Nanobody binder for a Nitrospirota universal stress protein

The target is a universal stress protein from Nitrospirota; the sequence may be one domain of it.

Target sequence: MKINTILVPTDFSELSNEAVDYAFSMAKRIGAKMVFMHTLEWPDHPDEMTPMADEGYAFMKDRGNAMLHDLVEQAEKEGLEASALLADGVPFVEIIQGARKHNADLIIMGTHGRTGFSHVMMGSQAEKVVRQAPCPVLTIKSPQHVFTPA
Starting nanobody: QVQLQESGGGLVQAGGSLRLSCAASERNFKYLTLGWFRQGPGKEREFAAAIGPSADKTYYADSVKGRFTISRDNDKNTVYLQMNSLKPDDTAVYYCAASEEIGLPDVDEPEDYDYWGQGTQVTVSS

Backbone model:
């Protein structure tokens, strides 16, 4: 199986950063390009936003874009092809749509996001991606986020 | 929502020059990929030039390479297309386009751009 495109969802947490590091290593080894992705979970639906909510949304969007831009620059400095996109909505939905849009051959992601509980085996968003993704999913577990059976 | 407005089109003699401008209504302008596309009489819309968030990342169709220069001014939220050595074949409506995808996408594919201007006519007479 040839892996040309790796989708790398990130919420910039410690665990997602470990998934990003793994994706960099794999992309270097196999010559794949990477697509980094972050999903904004803005509380209010953008259909009817107030001016103040528009200001907050723009600020969060700028922050997300800045962090994604840094990842793309890092990849380019290491001789890797990369792009990034910022989506808003439900993370697993946007990840699956992003994988389809970019014809991703592999998704590399953390088992938990910023709000995930470390004592559960896999966060709810990661579980849904694994179940519904159009391609294989490689999940990365941090030594600091160990499973502890209830 | 990104709104784009082109200006600078017009009539010019072959061998002449024009500079197109496209102003964007977007606070995150510096992260946009910006492109210029053109549609000549009886032709499909085709890629002319694009510029990424880094000003060093410029892309040109073979037909304009060496003659056109794309640039951006993030302080003015504006992208420019400097067109030199114009030929009658450059006659087209020129459209400004923007994508929120950062990096090195397929910059020459119109379907990868989500926001479009209304276009500005460039006519090159012989």
């Amino acid at each position: 199986m040839k892996i040309n495109t790796i989708l790398v969802p990130t919420d910039f947490s410690e665990l997602s950063n470990e998934a990003v590091d793994y994706a960099f290593s794999m992309a270097k080894r196999i010559g794949a390009k990477m697509v980094f992705m972050h999903t904004l979970e803005w509380p209010d639906h953008p259909d009817e936003m107030t001016p103040m909510a528009d200001e907050g949304y723009a600020f969060m969007k700028d922050r997300g874009n800045a962090m994604l831009h840094d990842l793309v620059e890092q990849a380019e400095k290491e001789g890797l092809e990369a792009s990034a996109l910022l989506a808003d909505g439900v993370p697993f939905v946007e990840i699956i749509q992003g994988a389809r849009k970019h014809n991703a051959d592999l998704i590399i992601m953390g088992t938990h996001g910023r709000t995930g509980f470390s004592h559960v085996m896999m966060g709810s968003q990661a579980e849904k991606v694994v179940r519904q993704a159009p391609c294989p999913v490689l999940t990365i577990k941090s030594p600091q986020h160990v499973f502890t059976p209830a | 929502q990104v709104q784009l407005q082109e200006s600078g089109g017009g009539l010019v003699q072959a061998g002449g020059s024009l500079r197109l401008s496209c102003a964007a209504s977007e606070r995150n302008f510096k992260y946009l990929t910006l492109g210029w596309f053109r549609q000549g009489p009886g032709k499909e819309r085709e890629f002319a030039a694009a510029i990424g968030p880094s000003a060093d990342k410029t892309y040109y169709a073979d037909s304009v390479k060496g003659r056109f220069t794309i640039s951006r001014d993030n302080d003015k939220n504006t992208v420019y297309l400097q067109m030199n050595s114009l030929k009658p074949d450059d006659t087209a409506v020129y459209y400004c386009a923007a994508s929120e995808e950062i990096g090195l996408p397929d910059v020459d594919e119109p379907e990868d751009y989500d926001y479009w201007g209304q276009g500005t006519q460039v006519t090159v007479s012989s």

Nothing here was measured in a lab: the structures are modelled, and each effect is called from how a structure prediction model scores the interface.

The first step makes two substitutions in the starting nanobody, which serves as the first template (residues are numbered sequentially along each chain). Glu26Tyr is in CDR1, where the glutamate only grazes the target's Lys61. Pro53Leu is in CDR2, where the proline lightly meets the target's His69. The pair is computed to be unfavorable, so the template stays as it is. Tyr26 does form a hydrogen bond to Lys61, and Leu53 rests against His69. Elsewhere, though, the binder's Arg27 loses its salt bridge with the target's Glu55, and Asn28 loses its contact with Lys61 and its hydrogen bond to the backbone of Asp62. A plausible reading is that the new contacts don't repay the lost polar ones.

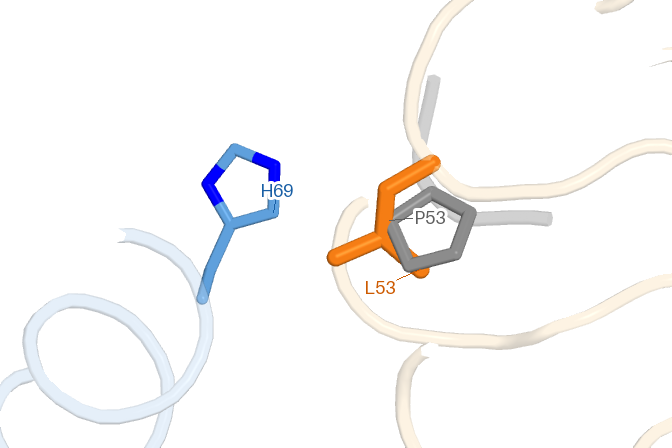
Close-up of the Pro53Leu substitution, with the old side chain in gray, the new one in orange and the target's His69 in blue. Each close-up shows one of several predicted models, with close polar atoms joined by dashes; the text follows the consensus of the predictions, so the two can differ.

The next step combines Pro53Gly with Leu104Pro in CDR3. Pro53 has its slight contact with His69, and Leu104 has an equally slight one with the target's Ser83. Computed binding goes down by a large margin, and neither substitution is kept. Gly53 and Pro104 touch the same target residues as lightly as before. The visible losses are at other positions: Asn28's hydrogen bond to the backbone of Asp62, and the salt bridge between the binder's Lys57 and the target's Glu76. Glycine and proline both change how a backbone can bend, which may be how the damage spreads.

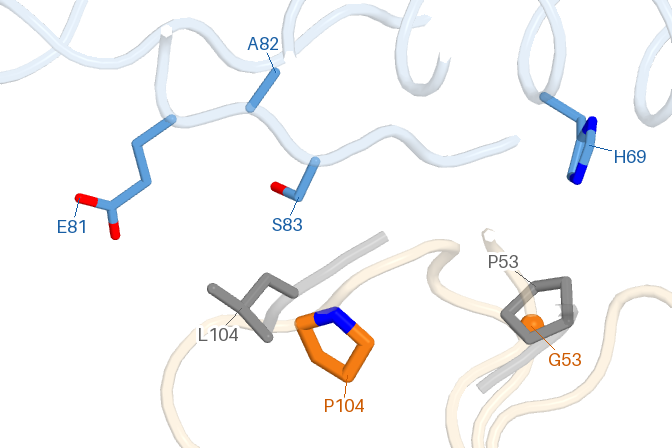
Close-up of the Leu104Pro and Pro53Gly substitutions, with the target's His69, Glu81, Ala82 and Ser83.

Two more CDR3 positions change in the third step, Gly103Asn and Pro105Met. Gly103 lies loosely near the target's Val72, Ala82 and Ser83, while Pro105 has no lasting contact with the target. The predicted effect is positive, and the double variant becomes the template. Asn103 now rests against Val72 and hydrogen-bonds both to Glu76 and to the backbone of Ala82. Met105 lies against Lys33 and Ser83. Ile102 gives up its contact with Val72. The likely gain is that two side chains with little or no hold on the target are replaced by ones that reach it, one polar and one long and flexible; the step doesn't separate their shares.

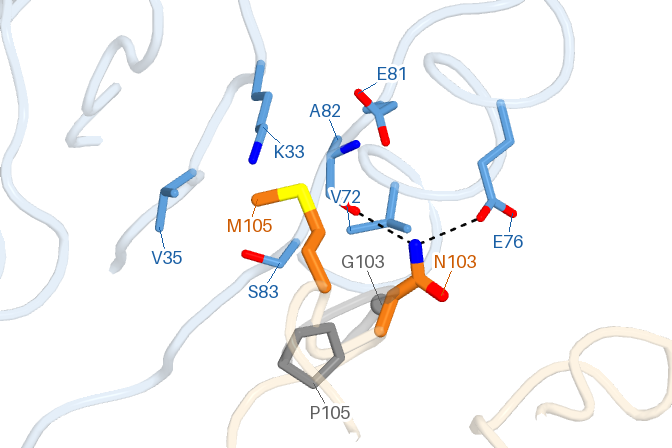
Close-up of the Gly103Asn and Pro105Met substitutions, with the target's Lys33, Val35, Val72, Glu76, Glu81, Ala82 and Ser83.

From this template, the fourth step tries Tyr31Trp in CDR1 and Asp112Trp in CDR3. Tyr31 sits against Asn65, Ala66 and His69 on a target helix, and Asp112 makes no steady contact. Together they are favored by the calculation, and both are carried forward. Trp31 keeps the tyrosine's three neighbors and adds a hydrogen bond to Asp62. Trp112 covers Lys101 and His102. The binder's Lys30 also gains a salt bridge with Asp62, while Pro53 loses its contact with His69. Large aromatic surface probably helps, though the pair can't show which tryptophan matters more.

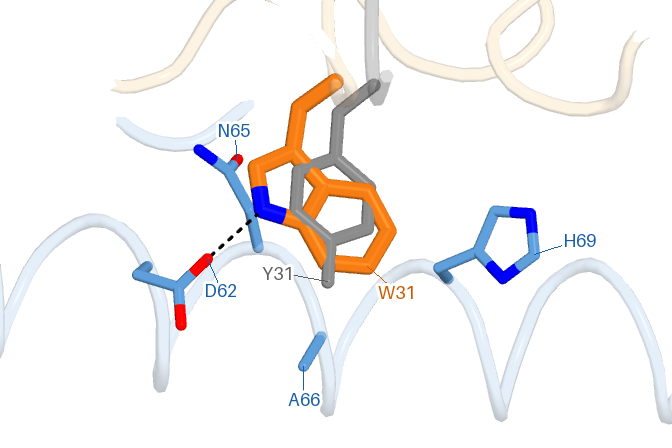
Close-up of the Tyr31Trp substitution, with the target's Asp62, Asn65, Ala66 and His69.

The fifth step holds three substitutions: Asn28Asp, Pro53Thr and Glu100Gln. Asn28 lies against Lys61 and Asp62 and hydrogen-bonds to the backbone of Asp62; Pro53 just reaches His69; Glu100, in CDR3, forms a salt bridge with Lys61. Predicted binding is about the same, and the template is not replaced. Asp28 picks up a salt bridge with Lys61 but sits close to Asp62, which is also negative. Gln100, being neutral, gives up the salt bridge with Lys61, and Thr53 settles against His69. The level result may reflect one salt bridge traded for another.

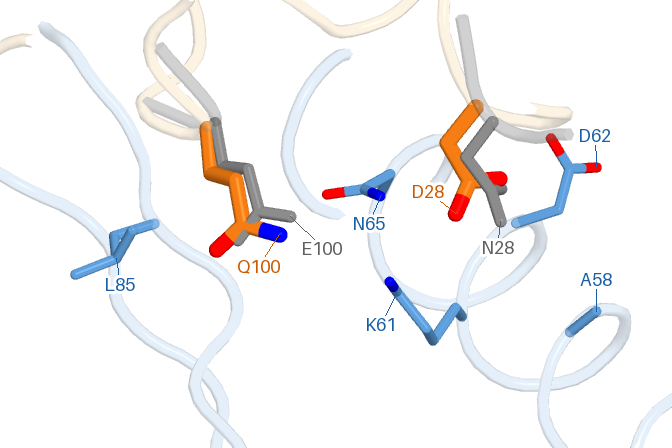
Close-up of the Asn28Asp and Glu100Gln substitutions, with the target's Ala58, Lys61, Asp62, Asn65 and Leu85.

Step six changes Trp31Phe, Glu101Ile and Trp112Glu. In the template, Trp31 hydrogen-bonds to Asp62 and lies against Asn65, Ala66 and His69; Glu101, in CDR3, hydrogen-bonds to Ser83 and His102; Trp112 covers Lys101 and His102. The trio is strongly disfavored by the calculation and is dropped. The model no longer places the binder reliably, so there are no new contacts to interpret. The substitutions do remove polar groups at 31 and 101 and aromatic surface at 112, but the step can't say which loss counts most.

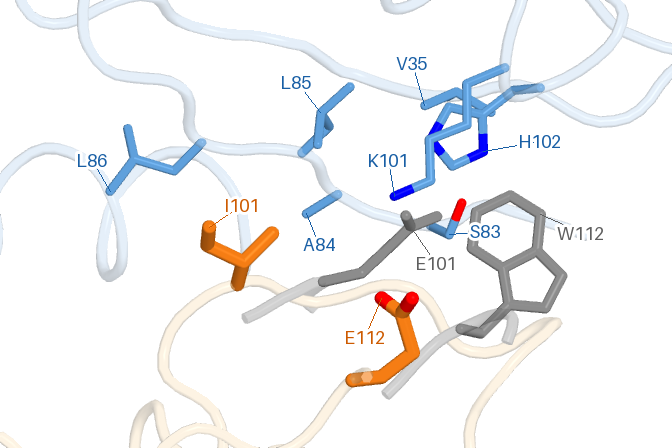
Close-up of the Glu101Ile and Trp112Glu substitutions, with the target's Val35, Ser83, Ala84, Leu85, Leu86, Lys101 and His102.

In the seventh step, Asn28Asp returns alongside Trp31Tyr. Asn28 still has its hydrogen bond to the backbone of Asp62, and Trp31 its helix contacts and its own bond to Asp62. Predicted binding is weaker, and the template holds. Tyr31 keeps Asn65, Ala66 and His69 but not the hydrogen bond. Asp28 is left near the like-charged Asp62, this time without a salt bridge to Lys61. Glu100 also loses its salt bridge with Lys61, and Ile102 its contact with Leu68, while Pro53 regains His69. Repulsion between the two acids is a likely contributor.

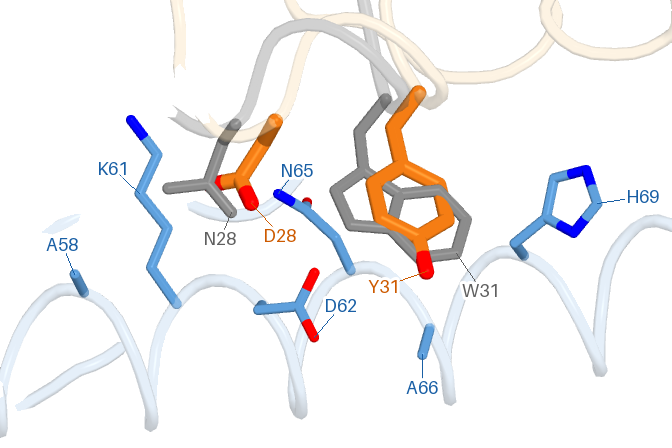
Close-up of the Trp31Tyr and Asn28Asp substitutions, with the target's Ala58, Lys61, Asp62, Asn65, Ala66 and His69.

Step eight pairs Trp31Tyr with two CDR2 substitutions, Gly52Arg and Pro53Thr. Trp31 has the contacts just described, Gly52 has no steady partner, and Pro53 only brushes His69. This combination is computed to be favorable, and it becomes the new template. Thr53 both rests against His69 and hydrogen-bonds to it, which a proline side chain cannot do. Arg52 comes just within reach of Glu81. Against that, Asn28 loses its contact with Lys61 and its bond to Asp62, and Lys30 loses its salt bridge with Asp62. The threonine's polar group may help, but the contacts only partly explain the gain.

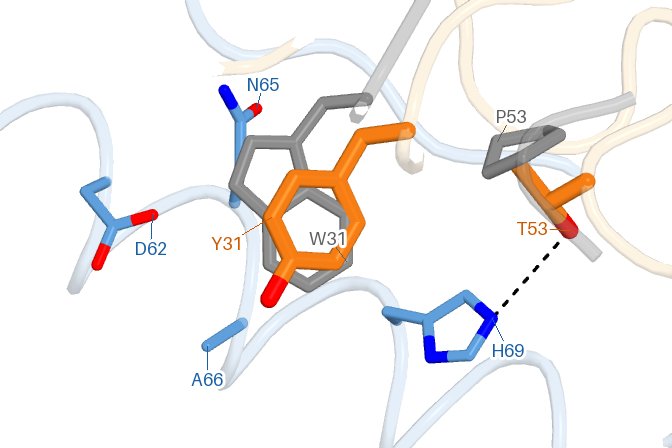
Close-up of the Trp31Tyr and Pro53Thr substitutions, with the target's Asp62, Asn65, Ala66 and His69.

The ninth step puts the original residues back at two CDR3 positions, Asn103Gly and Met105Pro. Asn103 rests against Val72 and hydrogen-bonds to Glu76 and to the backbone of Ala82; Met105 lies against Lys33, Glu81 and Ser83. The predicted effect is negative, and the asparagine and methionine stay. Gly103 and Pro105 keep only faint contact with the same surfaces. New polar contacts appear elsewhere, from Glu26 to Lys61, Arg52 to Glu76 and Ser54 to His69, yet they don't make up the difference. Losing two reaching side chains at once is the simplest explanation.

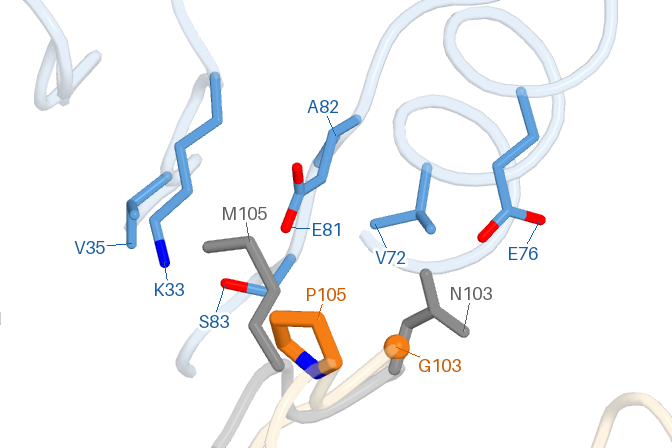
Close-up of the Met105Pro and Asn103Gly substitutions, with the target's Lys33, Val35, Val72, Glu76, Glu81, Ala82 and Ser83.

Step ten brings Thr53Arg, Glu100Asp and Ile102Leu. Thr53 hydrogen-bonds to His69, and Glu100 now only skims Lys61 and Ala84. Ile102 is buried among Asn65, Leu68, His69 and Ala84, with a backbone-to-backbone hydrogen bond to Ala84. Computed binding goes down sharply, and the template is unchanged. Arg53 still lies against His69 but without the hydrogen bond, Asp100 merely meets Ala84, and Leu102 keeps everything except Asn65. These are modest changes on paper, and they don't account for so large a drop.

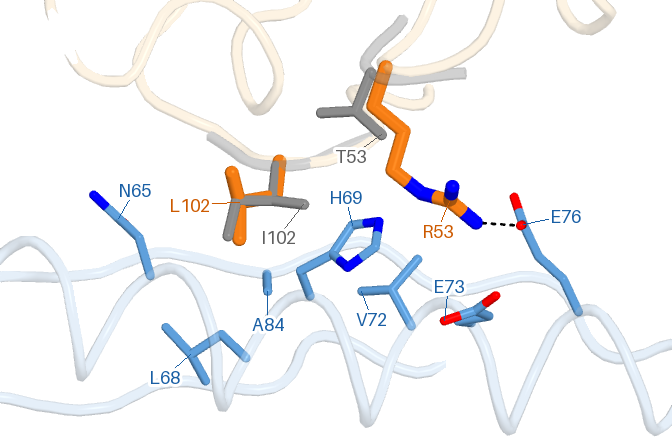
Close-up of the Ile102Leu and Thr53Arg substitutions, with the target's Asn65, Leu68, His69, Val72, Glu73, Glu76 and Ala84.

Glu101Ile and Trp112Glu come back in step eleven, now with Tyr31 left in place. Glu101 hydrogen-bonds to Ser83 and His102, and Trp112 covers Lys101 and His102. The pair is disfavored by the calculation, and the template keeps both original side chains. This time the binder is placed: Ile101 lies against His102 but has no hydrogen bonds, Glu112 has no steady contact, and Met105 loses Ser83. Isoleucine cannot replace the glutamate's polar contacts, which probably accounts for part of the loss.

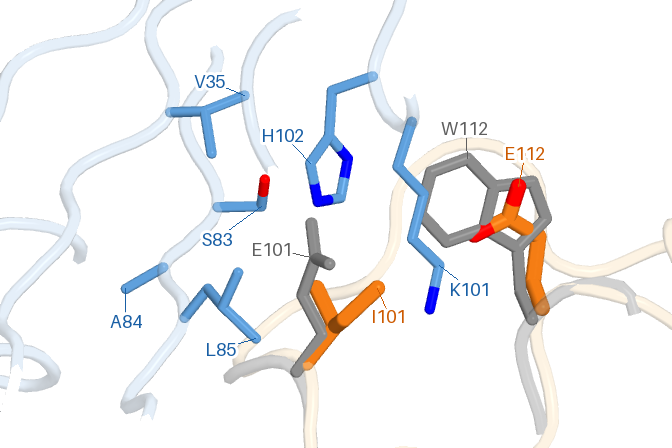
Close-up of the Glu101Ile and Trp112Glu substitutions, with the target's Val35, Ser83, Ala84, Leu85, Lys101 and His102.

The twelfth step takes Glu100Lys, Met105Pro and Trp112Asp together. Glu100 has its slight contact with Lys61 and Ala84, Met105 its place against Lys33, Glu81 and Ser83, and Trp112 its cover over Lys101 and His102. Predicted binding is weaker, and none of the three is retained. Lys100 only skims Ala84 and Leu85, Pro105 is reduced to faint contact, and Asp112 reaches nothing steadily. The loss of side-chain surface at 105 and 112 fits the result.

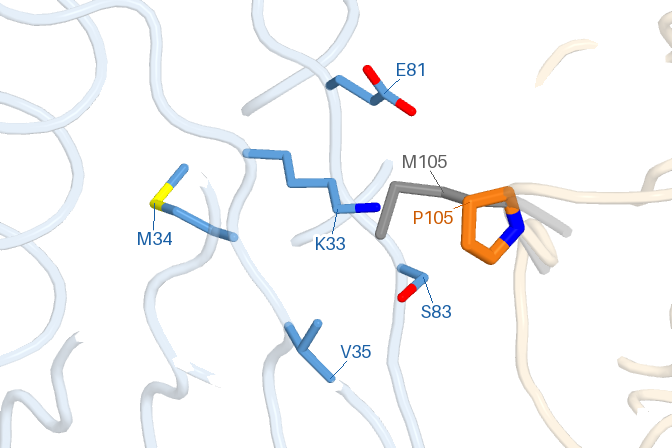
Close-up of the Met105Pro substitution, with the target's Lys33, Met34, Val35, Glu81 and Ser83.

Step thirteen is Asn28Asp, Tyr31His and Ile102Thr. Asn28 now has only light contact with Lys61, Asp62 and Asn65; Tyr31 lies against Asn65, Ala66 and His69; Ile102 fills its greasy pocket beside Leu68 and Ala84. The predicted effect is strongly negative, and the template stands. No dependable placement emerges, so contacts can't be compared. Threonine is smaller and more polar than isoleucine, which may weaken the center of the interface.

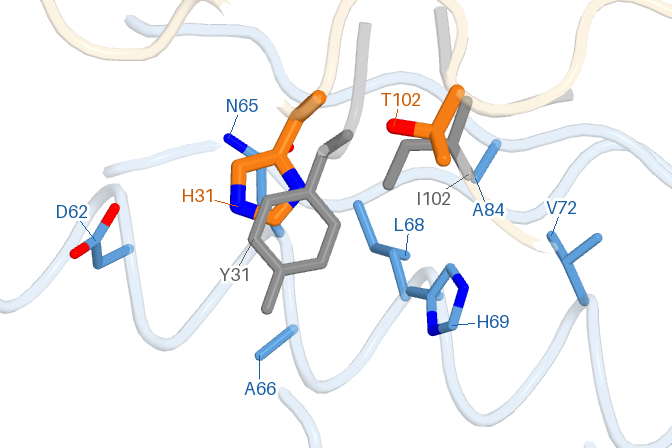
Close-up of the Ile102Thr and Tyr31His substitutions, with the target's Asp62, Asn65, Ala66, Leu68, His69, Val72 and Ala84.

Step fourteen turns two neighboring acids greasy, Glu100Ile and Glu101Ile. Glu100 touches the target lightly, whereas Glu101 holds Ser83 and His102 by hydrogen bonds. The double substitution is computed to be unfavorable and goes no further. Both isoleucines rest against Leu85, and polar contacts to Asp62 appear from Arg27 and Asn28. The likely cost is the loss of Glu101's hydrogen bonds, which the greasy contact doesn't seem to repay.

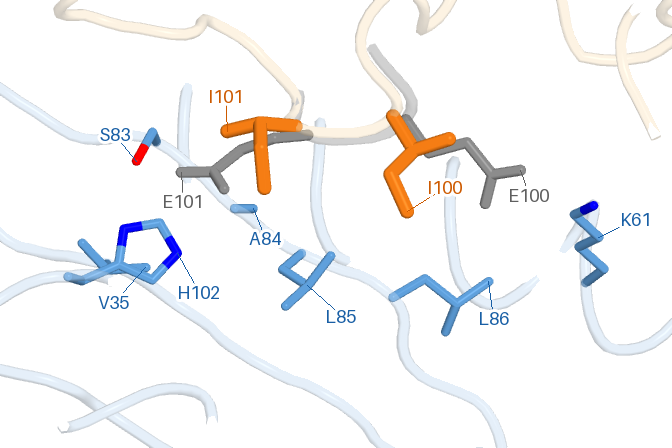
Close-up of the Glu101Ile and Glu100Ile substitutions, with the target's Val35, Lys61, Ser83, Ala84, Leu85, Leu86 and His102.

Step fifteen joins Tyr31Asn to Leu104Tyr. Tyr31 has its usual place on the helix, and Leu104 just meets Ser83. Predicted binding is far weaker, and the template is kept. The model finds no trustworthy position for this variant. Asparagine lacks the aromatic ring of tyrosine, a likely part of the problem, though the bulkier residue at 104 may also contribute.

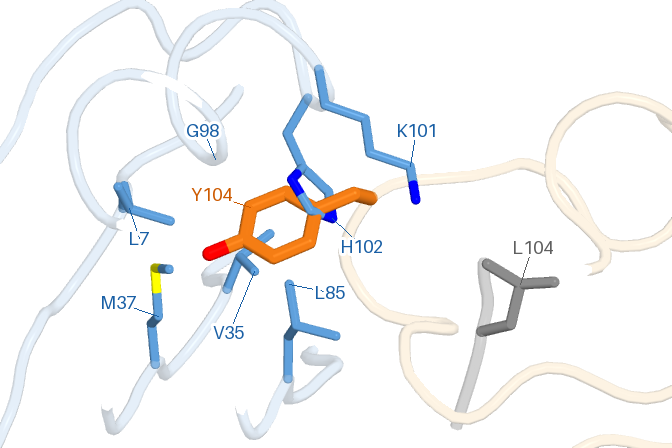
Close-up of the Leu104Tyr substitution, with the variant laid onto the earlier design's pose and the target's Leu7, Val35, Met37, Leu85, Gly98, Lys101 and His102.

In step sixteen, Tyr31Arg is made with Glu101His. The tyrosine lies against Asn65, Ala66 and His69, and the glutamate hydrogen-bonds to Ser83 and His102. The calculation disfavors the pair heavily, and the template does not change. Again the binder has no reliable placement. Arginine swaps an aromatic ring for a charged chain, and histidine removes the acid, so either could be responsible.

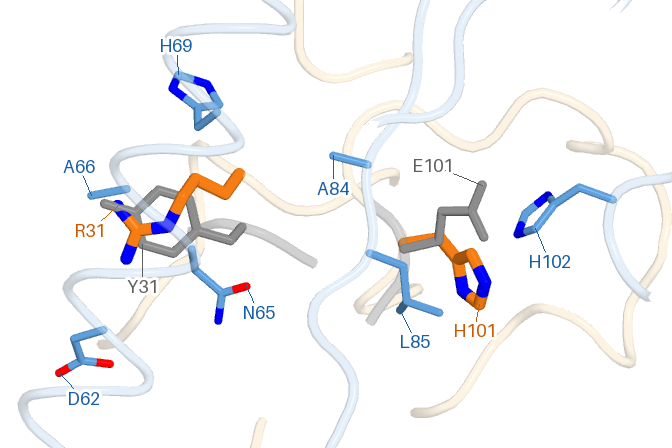
Close-up of the Glu101His and Tyr31Arg substitutions, with the target's Asp62, Asn65, Ala66, His69, Ala84, Leu85 and His102.

The seventeenth step keeps Tyr31Arg and adds Glu101Asp and Ile102Asn. Three residues with substantial contacts are replaced at once: the tyrosine on the helix, the glutamate at Ser83 and His102, and the isoleucine among Asn65, Leu68, His69 and Ala84. Computed binding goes down by a large amount, and the substitutions are set aside. No confident arrangement is left to examine. Asparagine is polar where isoleucine is greasy, and aspartate is shorter than glutamate, so several causes are possible.

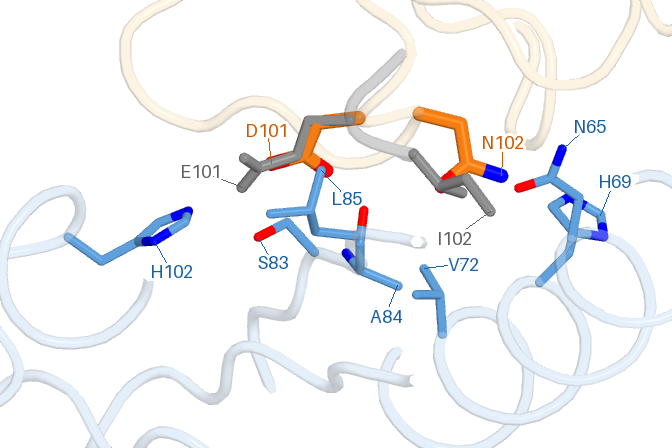
Close-up of the Ile102Asn and Glu101Asp substitutions, with the variant laid onto the earlier design's pose and the target's Asn65, His69, Val72, Ser83, Ala84, Leu85 and His102.

The best design overall is the template set at step eight. It differs from the start by Gly52Arg, Pro53Thr, Gly103Asn, Pro105Met and Asp112Trp, and its predicted binding is far stronger than the start's.

Final nanobody: QVQLQESGGGLVQAGGSLRLSCAASERNFKYLTLGWFRQGPGKEREFAAAIRTSADKTYYADSVKGRFTISRDNDKNTVYLQMNSLKPDDTAVYYCAASEEINLMDVDEPEWYDYWGQGTQVTVSS

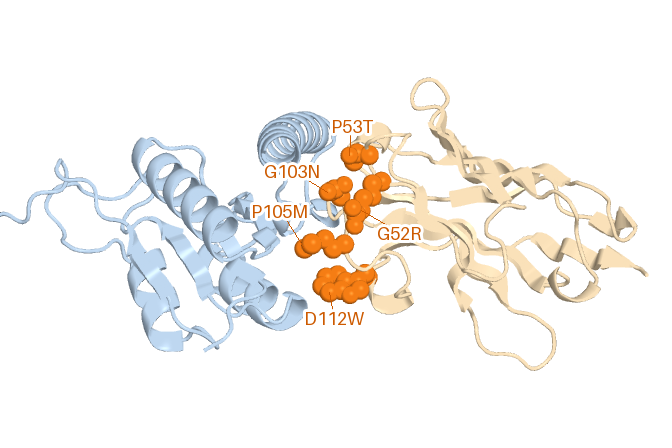
The whole final complex, with the target in pale blue, the binder in pale orange and the side chains that differ from the start as orange spheres.

For this target, the predictions favor an interface carried mostly by CDR3, with support from CDR1 and CDR2. Position 102 sits among Asn65, Leu68, His69 and Ala84 and appears to want isoleucine: leucine, threonine and asparagine all appear in steps that lose heavily. Position 101 favors glutamate, which hydrogen-bonds to Ser83 and His102; isoleucine, histidine and aspartate each come with a loss. Asparagine at 103 and methionine at 105 arrive together and lose when reversed together, so their shares stay unknown, although proline at 105 also appears in a second losing step. At 112, tryptophan over Lys101 and His102 looks better than an acid.

In CDR1, position 31 favors a large aromatic residue against Asn65, Ala66 and His69. Tyrosine and tryptophan both occur in favored designs, while phenylalanine, histidine, asparagine and arginine occur only in steps with large losses. In CDR2, threonine at 53 suits His69, whereas leucine, glycine and arginine all sit in losing steps. The arginine at 52 has too little contact to earn clear credit.

The predictions advise against aspartate at 28, close to the target's Asp62: it never comes with a gain. They also advise against trading Glu101's polar contacts for greasy ones, and against changing several anchoring residues at once. Nearly all these substitutions were tried in company, so each preference is a lead to test singly, not a settled rule.